The starting design was a 67-residue helical minibinder, modelled against a putative hydrolase from Eubacteriales.

Target sequence: MFFFDLDGTLIDSNGIWKDVDRTFLARRGLPYTHAYYEGVAHTIFPLAAKFTKEFCHLSESCEEIMAEWMELAGDLYAHVQVKPGVRAYLKQCRAEGRRMAVVTSSVPAHCRTALEHLDLARYFEDVFFAHDLGLEKRDPAIWRKAAEDCGVEPERCTVFDDSLSACRGARAARMRVVGVYDAFFAQDESKMRNFCDVYIKSFEELLWLPEQKARKK

Starting binder sequence: MEREEIAKRILLRILVDDGDLSEEDLVRAFEREIRENPYLRFFDDDDDDDDDVVEEFRRAIREYREQ

The binder presented its first helix to the target. Its Val16 sat among the target's Phe2, Phe160, Val178, Val198 and Leu206, while its Arg13 and Asp17 formed salt bridges with the target's Glu96 and Arg98, respectively. At the margins, binder Met1 and Tyr39 lay against target Leu209, and binder Tyr64 hydrogen-bonded to the backbone of target Asp197. All structures and outcomes described here were computed, and remain plausible but untested predictions.

## Design 1: positions 13 and 19

Applied to the starting binder, p.Arg13Asp + p.Gly19Pro yielded about the same predicted binding. Binder Arg13 had paired with target Glu96 and touched Leu206 and Trp208. In a different pose, Asp13 instead hydrogen-bonded to target Thr43 and lay against Ile44 and Leu47. Binder position 19 lost its faint contact with target Arg176. A similar outcome thus concealed a different arrangement, and neither mutation was kept.

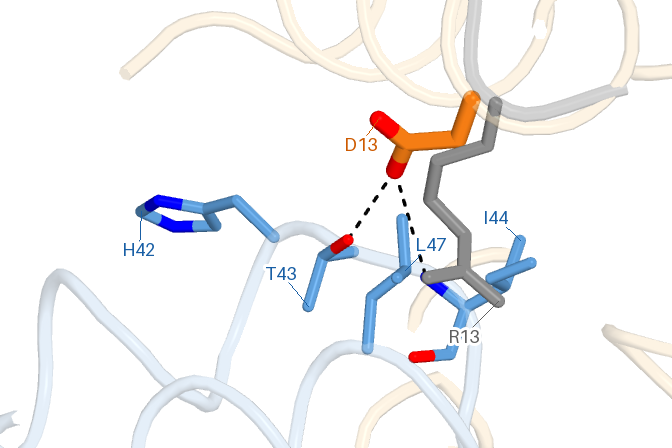
The p.Arg13Asp site near target Thr43, Ile44 and Leu47, with the old binder laid onto the new pose, the old side chain gray, the new one orange and target residues blue. Only one of the repeated predictions is pictured each time, with dashes for its possible hydrogen bonds; the text follows the consensus of the predictions, so the two can differ.

## Design 2: position 6

The mutation p.Ile6Thr was predicted to be neutral for binding. Binder Ile6 had only grazed target Leu209, so the smaller, polar threonine probably had little to lose. Although binder Arg9 gained a hydrogen bond to the backbone of target Glu204, the starting binder remained the working design.

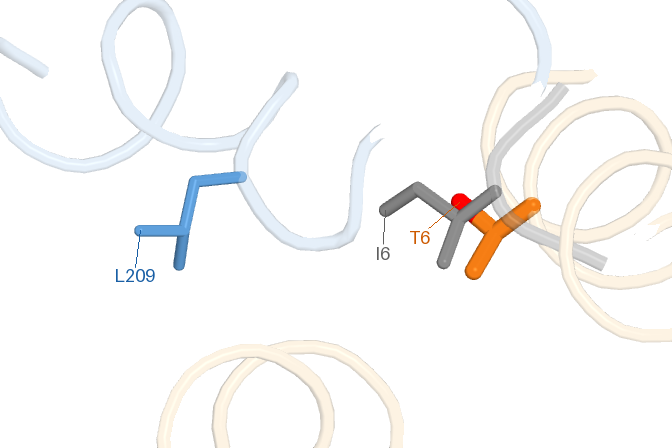
The p.Ile6Thr site beside target Leu209.

## Design 3: position 13

Introduced alone, p.Arg13Asn was a predicted improvement and entered the working design. Binder Asn13 gave up the salt bridge to target Glu96 but kept the hydrogen bond to the Leu206 backbone and the contact with Trp208. The pose shifted, bringing binder Arg9 to the backbone of target Glu204 and binder Asn37 against Trp208. A short, neutral amide may have let the helix settle more comfortably than a long arginine had.

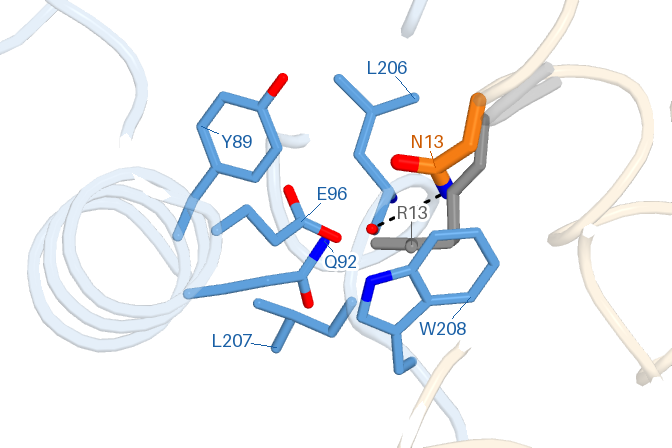
The p.Arg13Asn site among target Gln92, Glu96, Leu206 and Trp208.

## Design 4: position 39

The mutation p.Tyr39Gly yielded a binder predicted to hold the target more tightly, and was carried forward. Tyr39, in a binder loop, had by then rested on target Trp208. Glycine made no lasting contact, and binder Asn37 also left Trp208 as the pose shifted. These losses did not explain the gain, though a more flexible loop may have eased the fit.

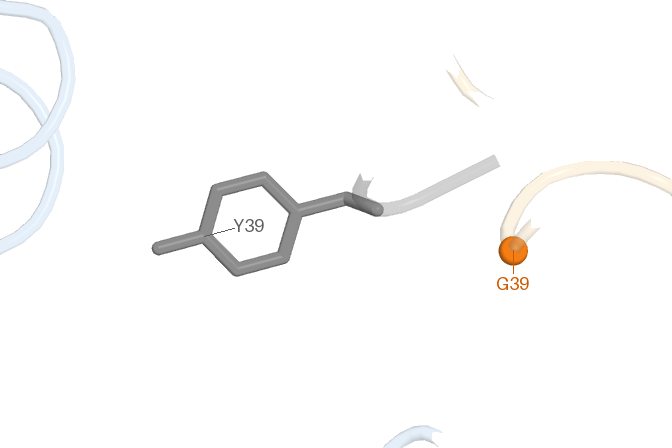
The p.Tyr39Gly site, with the old binder laid onto the new pose and no target residue near enough to draw.

## Design 5: positions 19 and 36

The pair p.Gly19Pro + p.Glu36Arg was computed to be favorable for binding, and both joined the working design. Where binder Gly19 had brushed target Arg176, the proline ring pressed against Arg176 and Asp197. Position 36 made no stable contact in either form. Binder Arg9 and Asn13 gained packing on target Glu205 and Leu206, respectively, while Val16 drew away from Val198 and Leu206, and Tyr64 lost a hydrogen bond to the target backbone. Proline may have stiffened the loop usefully, but its contribution was not isolated.

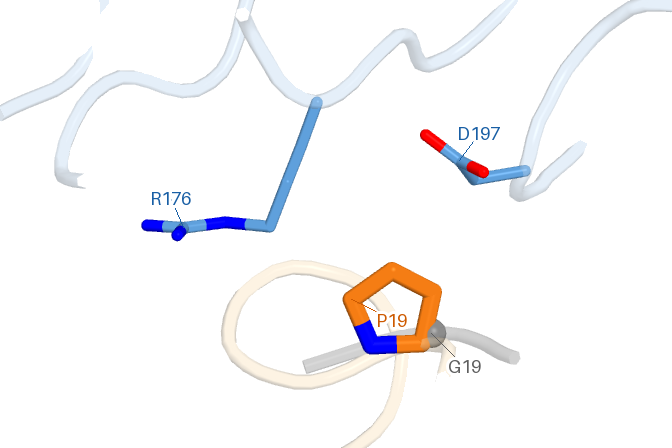
The p.Gly19Pro site beside target Arg176 and Asp197.

## Design 6: position 16

In the model, p.Val16Ala was a large setback for binding and was discarded. Binder Val16 had nestled against Phe2 and Val178 on the target's strands, with its backbone hydrogen-bonded to Thr158 and Arg176. With alanine, no reliable pose emerged. The branched side chain probably filled a hydrophobic hollow that a lone methyl group could not.

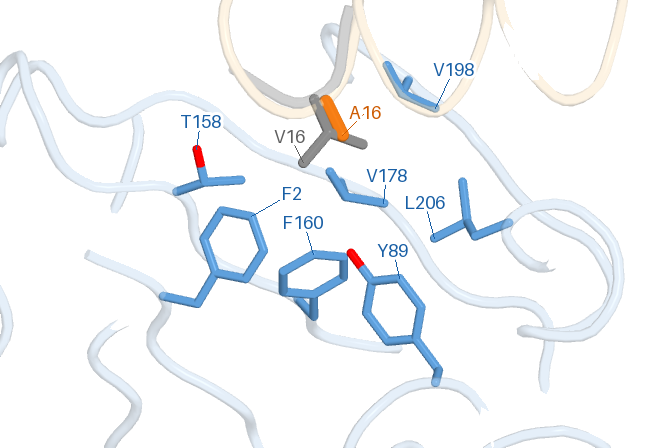
The p.Val16Ala variant laid onto the earlier pose, near target Phe2, Phe160, Val178 and Leu206.

## Design 7: positions 12 and 64

Together, p.Leu12Ala + p.Tyr64Ala yielded a far looser predicted binder and were not retained. Binder Leu12 had lightly touched target Val198, Ile200, Glu205 and Leu206, whereas Ala12 reached only the last two. Binder position 64 lost its light contact with target residues 197 to 199. The pose shifted, returning binder Val16 to Leu206. Both truncations removed hydrophobic bulk, perhaps also from the binder's own core, so either could have been responsible.

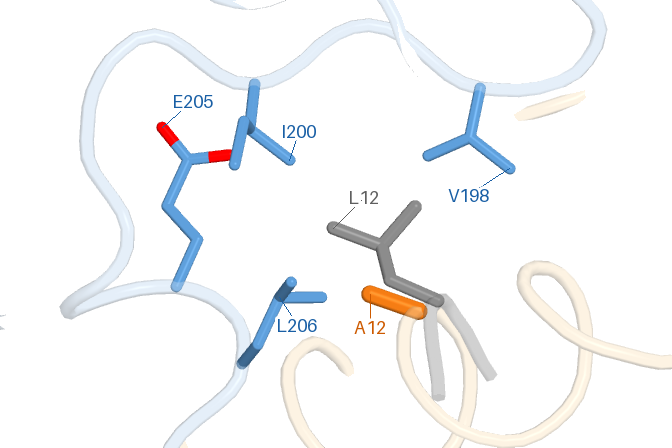
The p.Leu12Ala site facing target Val198, Ile200, Glu205 and Leu206.

## Design 8: position 17

The mutation p.Asp17Glu was neutral for predicted binding and was not adopted. Binder Glu17 preserved the salt bridge to target Arg98 and the backbone hydrogen bond to Arg176. Its longer chain added packing on Phe2 and Arg98, while binder Val16 lost its own bond to Arg176. The site appeared to accept either acidic residue.

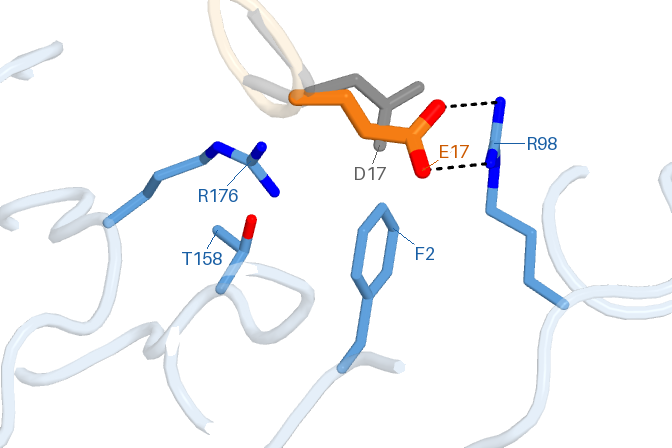
The p.Asp17Glu site among target Phe2, Arg98 and Arg176.

## Design 9: position 34

Introduced into the binder's second helix, p.Ile34Leu was a neutral change in the prediction. Neither isomer engaged the target. Binder Met1 gained contact with target Pro210 and binder Lys8 formed a salt bridge with target Glu205, without evident benefit. The working design kept isoleucine.

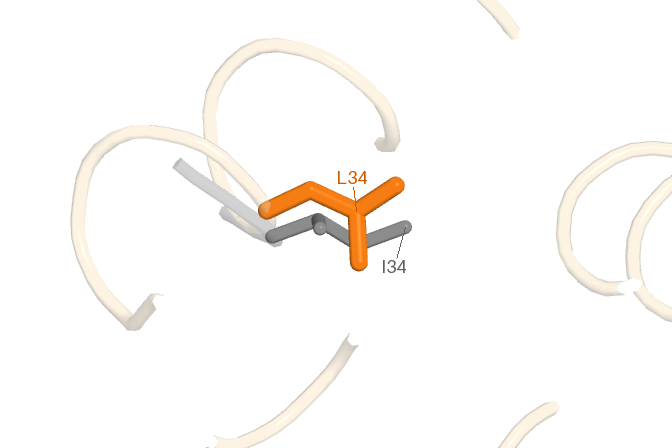
The p.Ile34Leu site, with no target residue near enough to draw.

## Design 10: positions 12 and 39

The combination p.Leu12Trp + p.Gly39Glu yielded much weaker modelled binding and was dropped. Binder Leu12 had skirted the target's hydrophobic patch, and Gly39 had grazed target Pro210 and Lys213. The variant had no dependable pose. Tryptophan may have been too bulky for the space, although glutamate could equally have disturbed the loop.

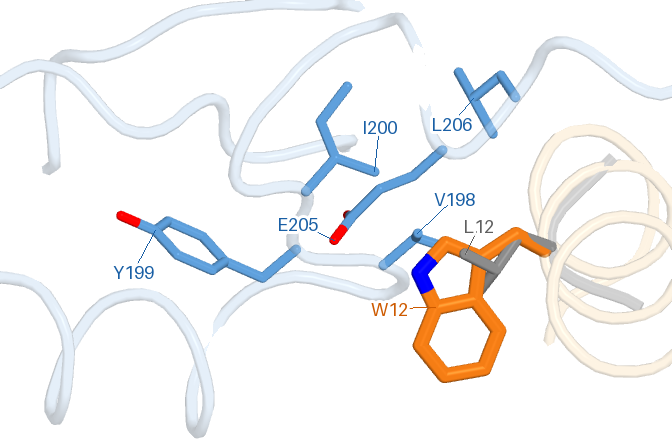
The p.Leu12Trp site near target Val198, Ile200, Glu205 and Leu206.

## Design 11: positions 12 and 33

The pair p.Leu12Asn + p.Glu33Val was predicted to be strongly unfavorable and was set aside. Binder Asn12 hydrogen-bonded to the backbone of target Glu205 and packed against Leu206. Binder Val33 touched target Trp208 as glutamate had, and binder Tyr64 bonded to the Asp197 backbone. These contacts did not account for the decline. Burying a polar amide in place of leucine may have been costly, but valine, which suits helices poorly, may also have contributed.

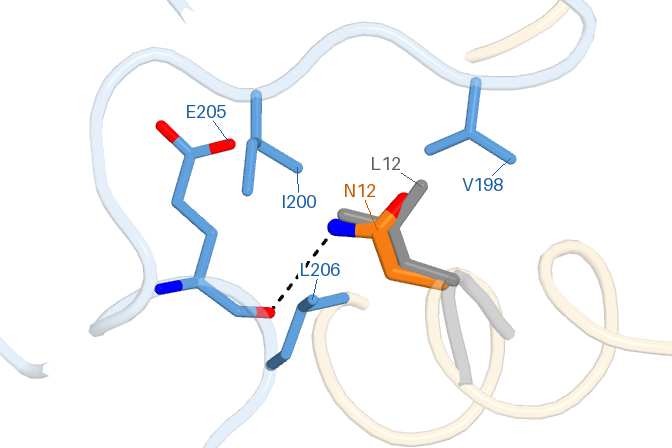
The p.Leu12Asn site near target Glu205 and Leu206.

## Design 12: positions 9 and 17

Introduced together, p.Arg9Pro + p.Asp17Tyr were a major predicted setback and were not kept. Binder Arg9 had hydrogen-bonded to the backbone of target Glu204 and Leu207 and lain along Glu205, whereas Pro9 simply rested on Trp208. Binder Tyr17 packed against target Phe2 and Arg98, but replaced the salt bridge with a hydrogen bond. Binder Ile6 and Leu12 gained packing, while Asn13 left Leu206 and Val16 lost its bond to Arg176. The lost polar interactions, or proline's strain on the helix, probably outweighed the new packing.

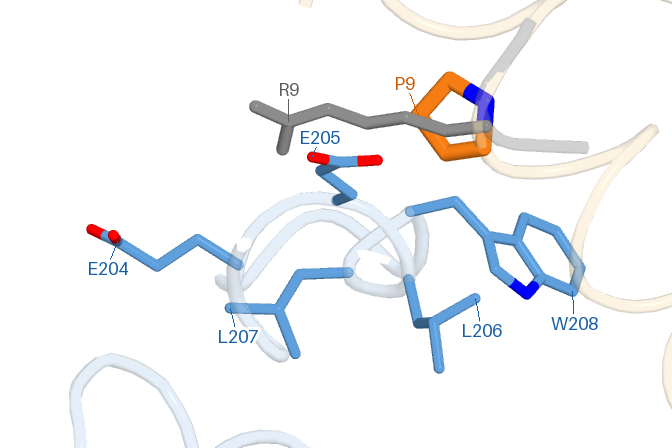
The p.Arg9Pro site beside target Glu204, Glu205, Leu207 and Trp208.

## Design 13: positions 37 and 64

The combination p.Asn37Lys + p.Tyr64His yielded predicted binding comparable to that of the working design, which stayed unchanged. Binder Asn37 was by then back against target Trp208, and lysine kept that contact while adding a salt bridge to Glu96. Binder His64 lost tyrosine's slight contact with the target. The effects may have cancelled, or both may have been small.

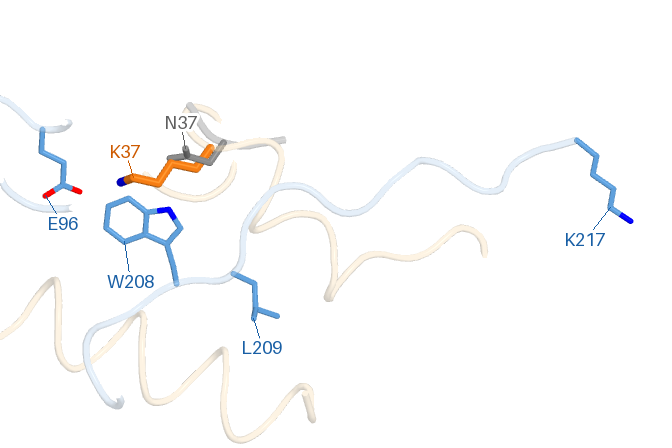
The p.Asn37Lys site near target Glu96 and Trp208.

## Design 14: positions 22 and 33

The pair p.Ser22Asp + p.Glu33Lys was favorable for predicted binding, and both were carried forward. Binder position 22 made no persistent target contact before or after. Binder Lys33 lay on target Trp208, as glutamate had, and added a salt bridge to Glu96. Lysine's hydrocarbon stem and positive tip plausibly suited an aromatic ring beside an acid, although the mutations were not tested separately.

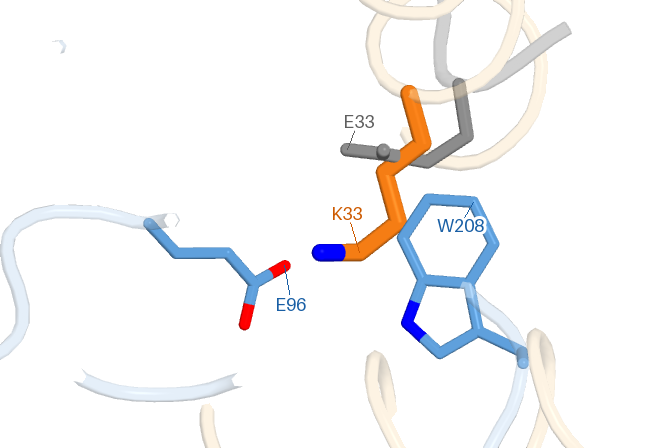
The p.Glu33Lys site beside target Glu96 and Trp208.

## Design 15: positions 9 and 17

In the model, p.Arg9Tyr + p.Asp17Trp were a severe setback and were rejected. No convincing pose remained once aromatic rings replaced binder Arg9, which had gripped the target backbone, and Asp17, which had paired with target Arg98. As in design 12, the loss of these polar anchors was a likely cause, but their separate roles stayed unresolved.

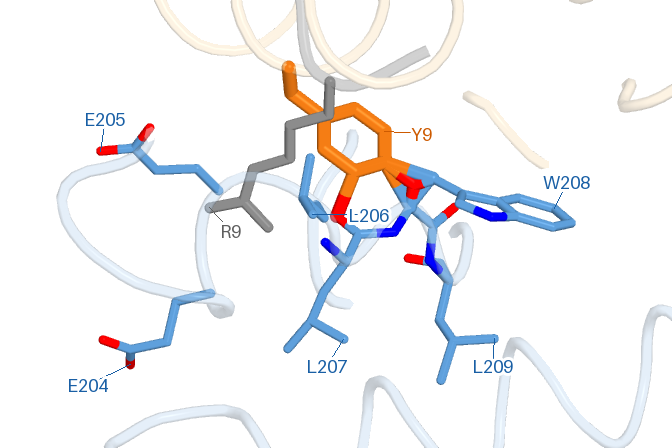
The p.Arg9Tyr site near target Glu204, Glu205, Leu207 and Trp208.

## What the target favored

The best binder overall was design 14, carrying p.Arg13Asn + p.Gly19Pro + p.Ser22Asp + p.Glu33Lys + p.Glu36Arg + p.Tyr39Gly. Its interface was confidently modelled, and its predicted binding far exceeded that of the starting design.

Final binder sequence: MEREEIAKRILLNILVDDPDLDEEDLVRAFERKIRRNPGLRFFDDDDDDDDDVVEEFRRAIREYREQ

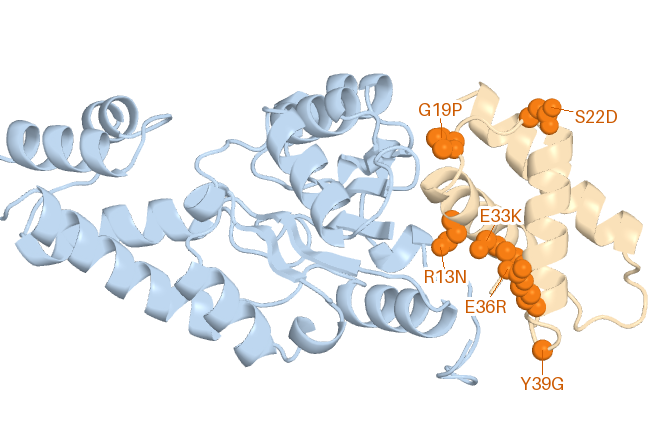
The final complex, with the target pale blue, the binder pale orange and side chains that differ from the start as orange spheres.

The predictions favored a first helix anchored by a branched hydrophobic residue at binder position 16, against target Phe2 and Val178, with leucine at 12 against Leu206. Around this core they favored arginine at 9 for the backbone of target Glu204 and Leu207, a short neutral amide at 13 for Gln92 and the Leu206 backbone, and either acid at 17 for Arg98.

Target Trp208 formed a second focus, surrounded by binder Ile10, Asn13, Lys33, Asn37 and Leu40. Lysine at 33, reaching target Glu96, and proline at 19, against target Arg176 and Asp197, each arrived in a beneficial pair. Glycine was preferred to tyrosine at 39.

The clearest change to avoid was shrinking binder Val16. Replacing Leu12 with a small, bulky or polar residue, or exchanging Arg9 and Asp17 for uncharged rings, was also strongly disfavored in the predictions, though that evidence came only from paired mutations.